The target is a Hint domain-containing protein from Bacteroidales, possibly just one domain of it.

Target sequence: MKIKTLFFTLLCLLVFNNSVRAQSSLATGTQITMANDTKKAIDEIVVGDIVLSFNIKDKVYEEDKVKSIEKIMYYRLVRVTLESGVQLTMTADYPIWAEKGWISVDPDQTSANGRNIDVKRCQIGDFVLFYNITSTDYIELSTIQGVMEPTQAYMIELEGRGTIIANGFLVGQKQ

Starting 64-residue minibinder: MKIEIRFKKDENRELAERLFEFLFKLYLELSDTGDYEMNFSFKKDGDFVVLSVEIRRREEEERR

Structure prediction before any mutation:
Amino acid sequence: MKIKTLFFTLLCLLVFNNSVRAQSSLATGTQITMANDTKKAIDEIVVGDIVLSFNIKDKVYEEDKVKSIEKIMYYRLVRVTLESGVQLTMTADYPIWAEKGWISVDPDQTSANGRNIDVKRCQIGDFVLFYNITSTDYIELSTIQGVMEPTQAYMIELEGRGTIIANGFLVGQKQ
Amino acid sequence: MKIEIRFKKDENRELAERLFEFLFKLYLELSDTGDYEMNFSFKKDGDFVVLSVEIRRREEEERR
Repeated sequence: MKIKTLFFTLLCLLVFNNSVRAQSSLATGTQITMANDTKKAIDEIVVGDIVLSFNIKDKVYEEDKVKSIEKIMYYRLVRVTLESGVQLTMTADYPIWAEKGWISVDPDQTSANGRNIDVKRCQIGDFVLFYNITSTDYIELSTIQGVMEPTQAYMIELEGRGTIIANGFLVGQKQ
Repeated sequence: MKIEIRFKKDENRELAERLFEFLFKLYLELSDTGDYEMNFSFKKDGDFVVLSVEIRRREEEERR
């Protein structure tokens, strides 16, 4: 096998792995909390937008700038629903902040994607932190479900290392 | 295929975790092949958790 052919085969495999493996992405229509406490759909976010972020290490809210955003089609996502009815649809590796710390639907995938955090599996009854403009609350997780409909989603990265506030959930960035 | 399992949350925590892990692994496998559609949910219903799974074979025109 020629080196060029092996490289192309490896590149195709990496692309297929990304299409099959969940990447840290949020579904179209997910509402991102901006620095001025307005909301903007993730599909309307552009590089340079200023969002509200929570820095877990320093325990402060701060402004952060969108460094990159990439649209990706997914054929498998997960959806979590809180007792209030608020939902988040995302790749299974996305860590969300809860009373027990970071949780995700697939902690093994979270670890495999280079997130250097201690993450536990989402369970029914977990208390998830929910950000509202006027308050924060811990709300019980009531539903976990799979989503196999083809769905556009977005991989978003900030210049800083804080969290993103998505549909009121605090979601973790790649480290 | 349709399966519905209703179990009391506090009495079955370890089993629920094993069931979730098993079903999620199946979800990944079926999503990779594209031959089947799997609808699954774990949902709170008072003191119970209701696990619902529906698996159907995709029609040829639906396959990715």

The site centres on target strand residues S142 to V147. Nearby lie nonpolar V78, V105, I124 and M148, basic R76 and R121, and acidic E83, D106 and E140. The binder pairs its second strand with the target strand and lays its helix alongside.

Every structure and binding verdict here comes from computation rather than measurement. Mutations are always in the binder. Residues numbered above 64 are the target's, and lower ones are the binder's unless marked otherwise.

Q: Helix residue F20 rests against V105, R121 and I144, while loop residue L30 grazes M148. Does the F20V/L30K mutant show enhanced affinity over the starting design?

A: No, predicted affinity is diminished. V20 reaches only R121, and K30 has no lasting contact. Lost nonpolar packing is a plausible cause.

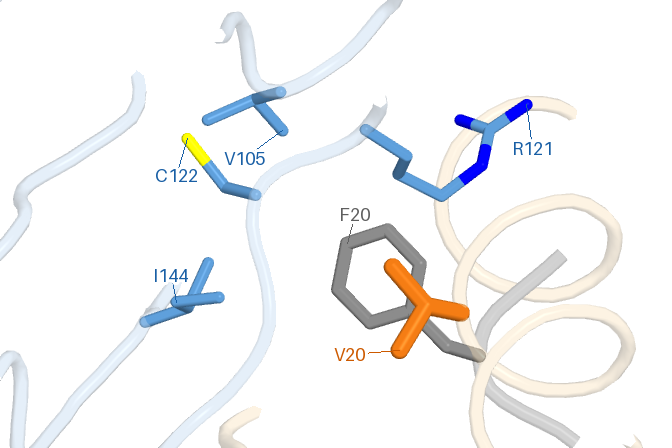
F20V beside target V105, R121 and I144, with the old side chain gray, the new one orange and target residues blue. Dashes in these pictures mark polar contacts in a single prediction; the description keeps to bonds found in a majority of the models.

Q: On the second strand, F40 lies against Q145 and G146, and on the third, V49 meets I124. Would F40V/V49L hurt the binder's grip?

A: No, it is predicted to improve it, and this mutant becomes the current lead. V40 gives up its packing but keeps the backbone hydrogen bond to G146, and L49 still meets I124. The binder shifts, bringing helix residue F24 onto V78, Q145 and G146, perhaps into room vacated by the old ring.

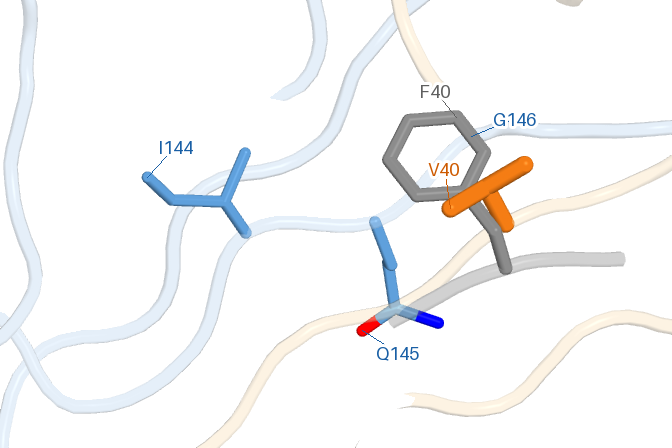
F40V beside target I144, Q145 and G146.

Q: On the second strand, N39 hydrogen-bonds to the G146 backbone, and K44 forms salt bridges with E83 and E140. How does N39M/K44L affect recognition of the target?

A: Predicted recognition suffers. L44 keeps its backbone pairing with S142, but neither nonpolar side chain can make the old polar contacts, which probably explains the decline.

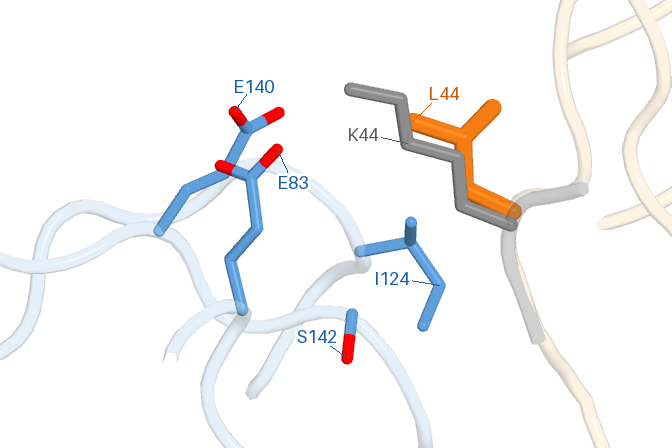
K44L among target E83, I124, E140 and S142.

Q: Helix residue K25 has no stable contact, and L30 bonds through its backbone to R76. Is K25R/L30M a poorer binder than the current lead?

A: No, it is a better binder in the model, and both mutations are kept. R25 forms a salt bridge with D106, despite nearing positive R121, and M30 adds packing against target L13 and R76. Either could account for the gain.

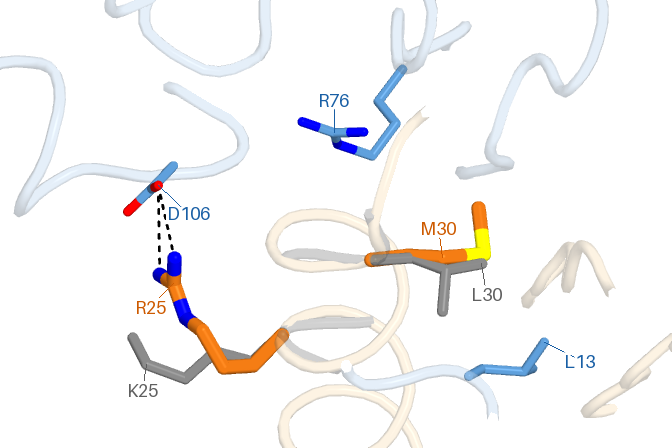
L30M and K25R near target L13, R76 and D106, with the old binder laid onto the new pose.

Q: N39 bonds to G146 and touches M148, while third-strand F48 has no regular target partner. Does N39A/F48D damage binding?

A: It does, as computed. A39 retains only M148, and D48 gains no partner. The missing hydrogen bond may matter, though D48 could also disturb the binder's fold.

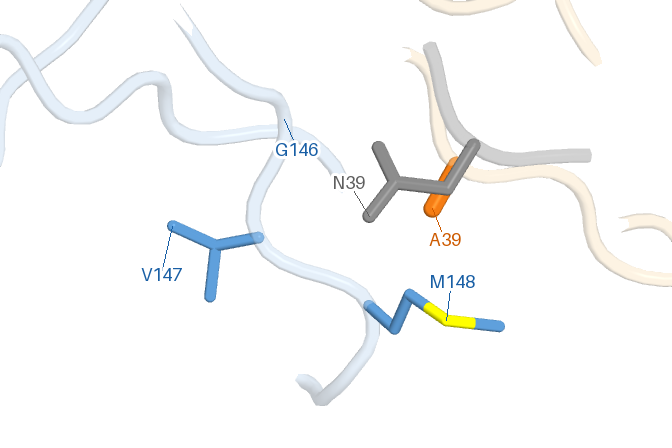
N39A beside target G146, V147 and M148.

Q: Helix residue Y27 packs against R76 and G146 and bonds to the L77 and V147 backbones. M30 touches target L13 and R76, K44 bridges E83 and E140, and third-strand R56 meets M148. Does Y27V/M30K/K44N/R56W enhance affinity?

A: No, predicted affinity is greatly diminished. V27 and W56 touch only M148, K30 puts positive charge beside R76, and N44 trades the salt bridges for a hydrogen bond to E83. Several penalties probably add up.

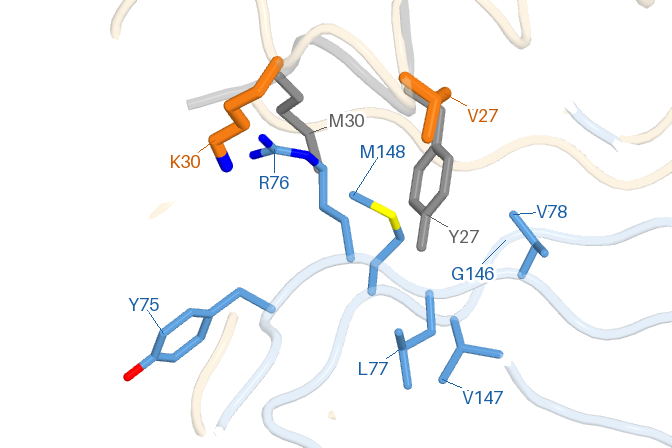
Y27V and M30K near target R76, L77, G146, V147 and M148.

Q: In the helix, F24 contacts V78, V105, Q145 and G146, and L28 rests on A92 and D106. Would F24Y/L28I hurt the grip?

A: Yes, it is expected to weaken binding sharply. The binder moves, leaving Y24 on V105 and D106, and I28 on R76. The added hydroxyl may suit the nonpolar surface at V78 poorly, though branched isoleucine could also unsettle the helix.

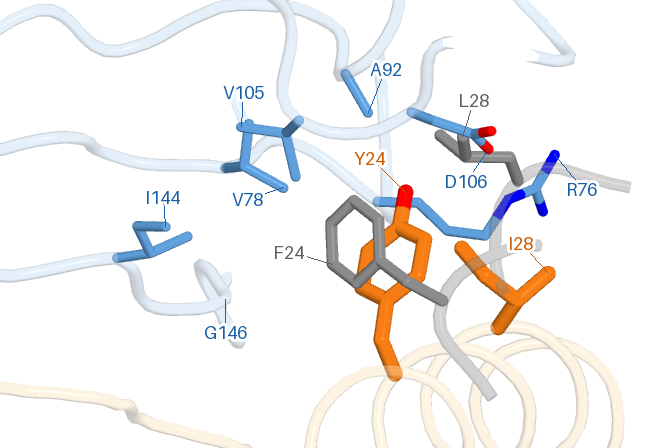
F24Y and L28I near target R76, V78, A92, V105 and D106.

Q: Helix residue E29 grazes target V15 and R76, N39 and V40 bond to G146, and S41 skims T143 to Q145. What does E29F/N39Q/V40Y/S41K do to recognition?

A: Modelled recognition suffers badly. Q39 loses the hydrogen bond, while Y40 and K41 pack along the target strand. The binder shifts and F24 leaves V78, Q145 and G146, suggesting that a ring at position 40 competes with it for space.

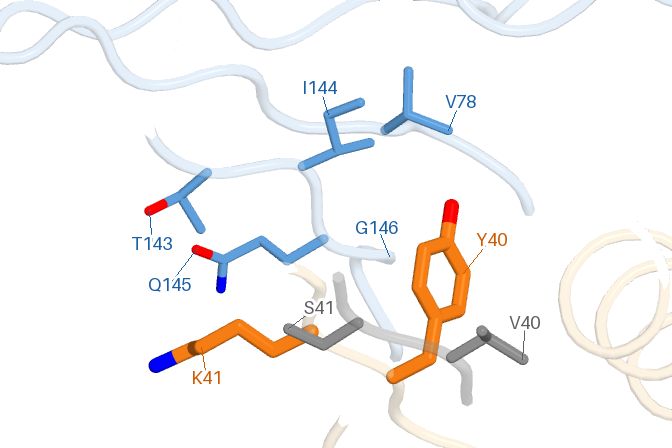
V40Y and S41K beside target V78 and T143 to G146.

Q: Helix residue L23 has no lasting contact, while second-strand F42 rests on I124 and pairs with the I144 backbone. Is L23A/F42Y a poorer binder than the current lead?

A: Yes, it is predicted to be poorer. Y42 keeps those contacts and A23 makes none, so neither directly explains the result. Elsewhere, F24 slips off Q145 and G146.

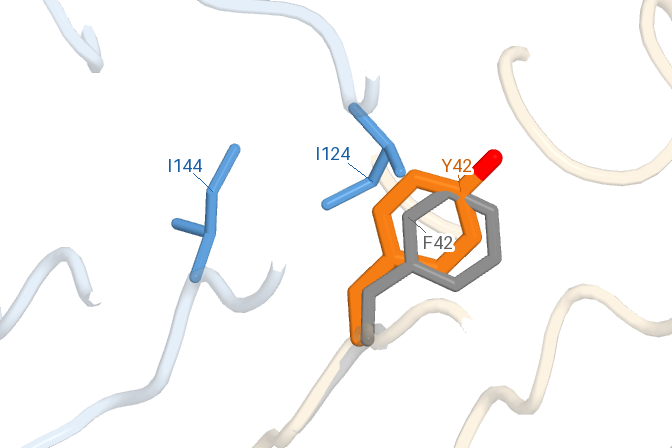
F42Y beside target I124 and I144.

Q: Y27 bonds to the L77 and V147 backbones, loop residue S31 touches target V15, and second-strand E37 and K43 meet M148 and T143 respectively. Does Y27F/S31P/E37V/K43R damage binding?

A: It doesn't; predicted binding improves, and this becomes the current lead. F27 loses the hydroxyl's bonds but packs against R76, G146, V147 and M148. P31 makes only glancing contact, V37 and R43 keep their partners, and N39 gains a bond to the M148 backbone. A closer fit around M148 may help, though no single mutation can be credited.

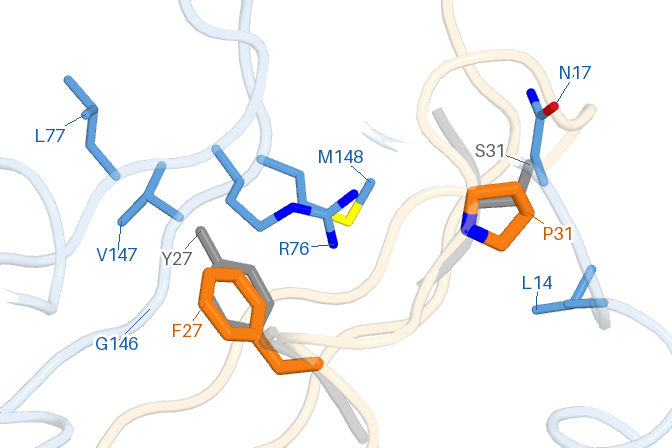
Y27F and S31P near target R76, L77, G146, V147 and M148.

Q: Helix residue R13 bonds to the I124 backbone, F20 meets I144, F24 covers V78 and V105, and K44 bridges E83 and E140. Does R13H/F20L/F24Y/K44I enhance affinity?

A: No, computed affinity falls steeply. H13 and L20 lose their hold, Y24 leaves V78 and bonds to D106, and I44 cannot form salt bridges. The new bond apparently cannot offset such widespread losses.

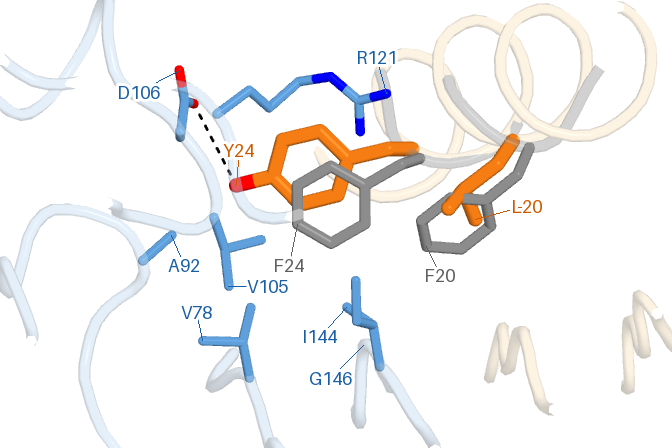
F24Y and F20L near target V78, V105, D106 and I144.

Q: Helix residue L26 and third-strand V53 lack stable contacts, while E29 and P31 brush R76. Would L26E/E29Q/P31L/V53A hurt the grip?

A: Yes, it is predicted to weaken binding. Contacts at these positions hardly change, so the effect may be indirect: F27 loses V147, and N39 loses its bond to M148.

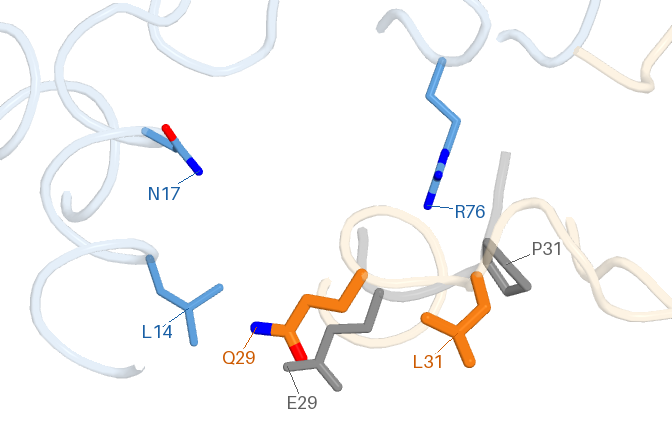
P31L and E29Q near target L14, N17 and R76.

Q: Loop residue D32 rests on Y75 and forms a salt bridge with R76, while R56 grazes M148. How does D32G/R56L affect recognition?

A: Recognition suffers in the model. G32 only brushes R76, L56 still grazes M148, and the binder shifts. Glycine removes the charge pairing and may loosen the loop.

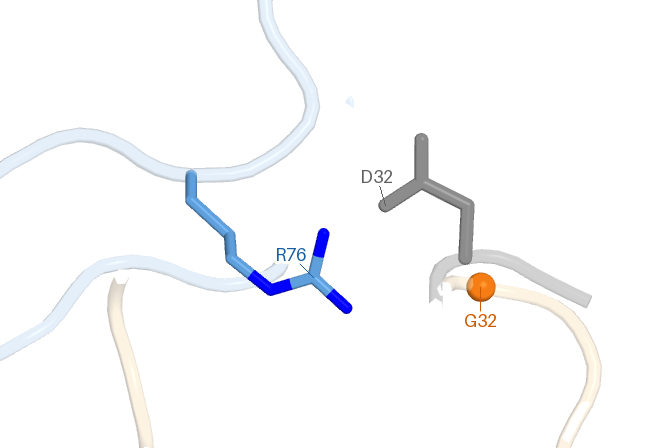
D32G beside target R76, with the old binder laid onto the new pose.

Q: F27 packs against R76 and G146 to M148, and V40 against G146. In the tail, R58 brushes M148 and E62 meets P150. Is F27Y/V40I/R58Y/E62R a poorer binder than the current lead?

A: Yes, poorer by prediction. The binder shifts, and Y27 regains its bonds to L77 and V147, but I40 stops packing on G146, and Y58 and R62 find no partner. The restored bonds seem insufficient to compensate.

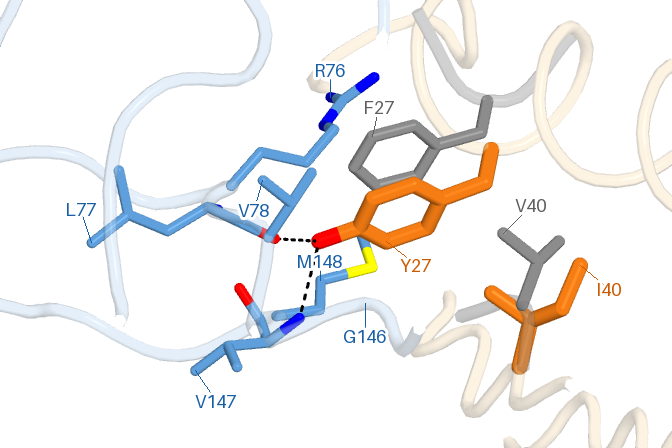
F27Y and V40I near target R76, L77, G146, V147 and M148.

Q: L26 has no regular partner, and R56 lightly touches M148. Does L26M/R56V damage binding?

A: It does; predicted binding suffers. Neither new side chain holds the target, so local contacts explain little. Losses elsewhere, at N39, V40 and E62, may contribute.

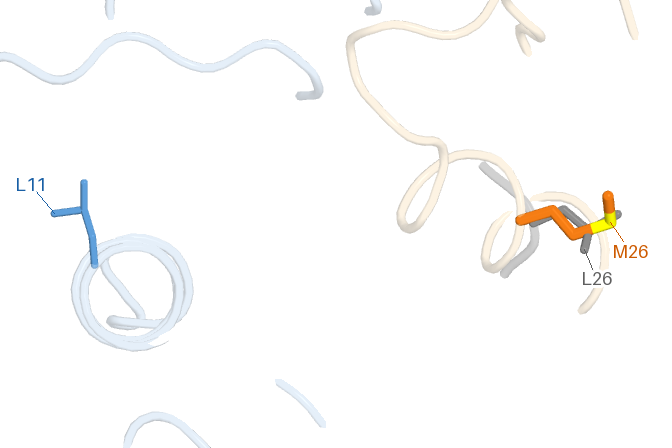
L26M near target L11.

Q: Helix residue E21 lies against R121, P31 grazes R76 and M148, tail residue E61 brushes P150, and third-strand I55 has no stable contact. Does E21K/P31V/I55L/E61R enhance affinity?

A: No, expected affinity is much diminished. K21 sets a positive charge beside R121, while the other new residues make little or no contact. Repulsion is a likely contributor, though it is not tested alone.

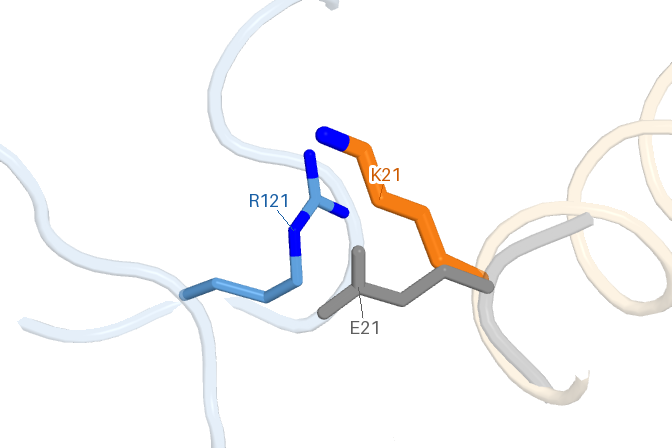
E21K beside target R121.

Q: R13 bonds to the I124 backbone, and second-strand M38 skims G146 and M148. Would R13T/M38Y hurt the grip?

A: Yes, modelled binding weakens. T13 loses the bond, probably because threonine is too short, and Y38 merely brushes M148.

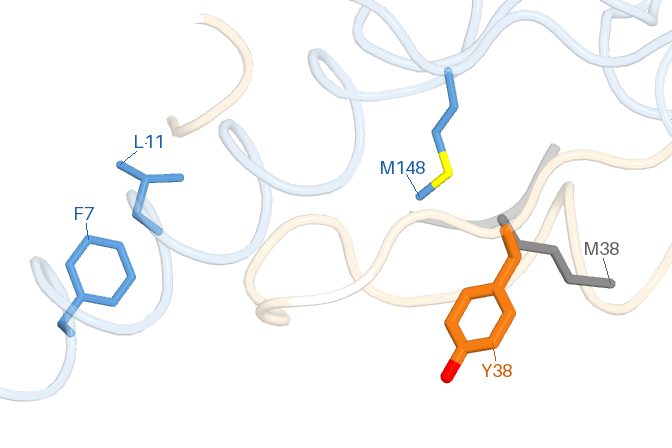
M38Y near target F7, L11 and M148.

Q: M30 bonds through its backbone to R76 and rests on M148, while S41 skims the target strand. What does M30D/S41F do to recognition?

A: Predicted recognition suffers. D30 keeps the bond but packs against R76 instead of M148, and F41 meets Q145. A nonpolar contact with M148 may be worth more here than an acid near R76.

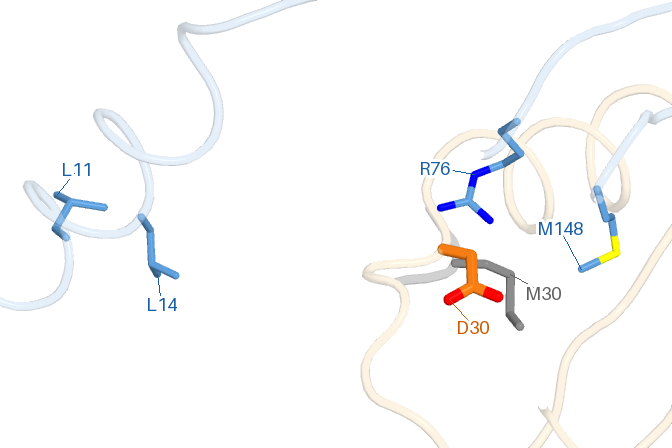
M30D near target L11, L14, R76 and M148.

The best design overall carries K25R, Y27F, L30M, S31P, E37V, F40V, K43R and V49L, and is predicted to bind far better than the start, with a confidently modelled interface.

Final sequence: MKIEIRFKKDENRELAERLFEFLFRLFLEMPDTGDYVMNVSFRKDGDFLVLSVEIRRREEEERR

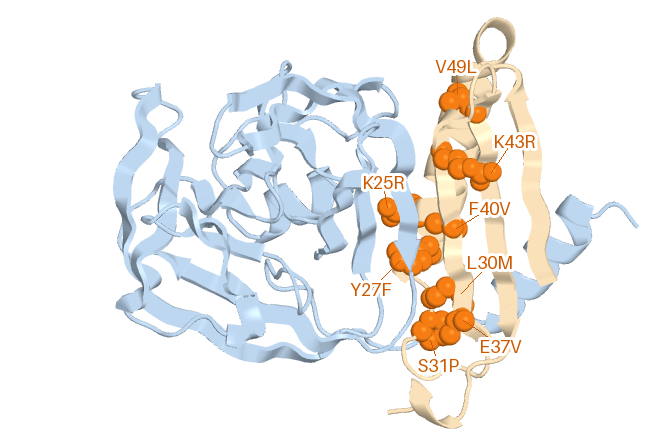
The final complex, with the target pale blue, the binder pale orange and side chains that differ from the start as orange spheres.

The predictions favor a binder strand whose backbone pairs with target G146, I144 and S142 through positions 40, 42 and 44. Along it, they favor a hydrogen-bonding asparagine at 39, a compact valine at 40, phenylalanine at 42 joining L49 against I124, and lysine at 44 for E83 and E140.

On the helix, they favor phenylalanines at 20, 24 and 27 for packing, a long hydrogen-bond donor at 13, and glutamate at 21 beside R121. In the following loop, they favor methionine at 30 for M148 and aspartate at 32 for R76.

Because every mutant combines mutations, these preferences are inferences. The changes to avoid, judging by weaker predicted binding, are lysine facing R76 or R121, tyrosine at 24, a ring at 40, smaller side chains at 13, 20 or 27, and loss of charge at 32 or 44.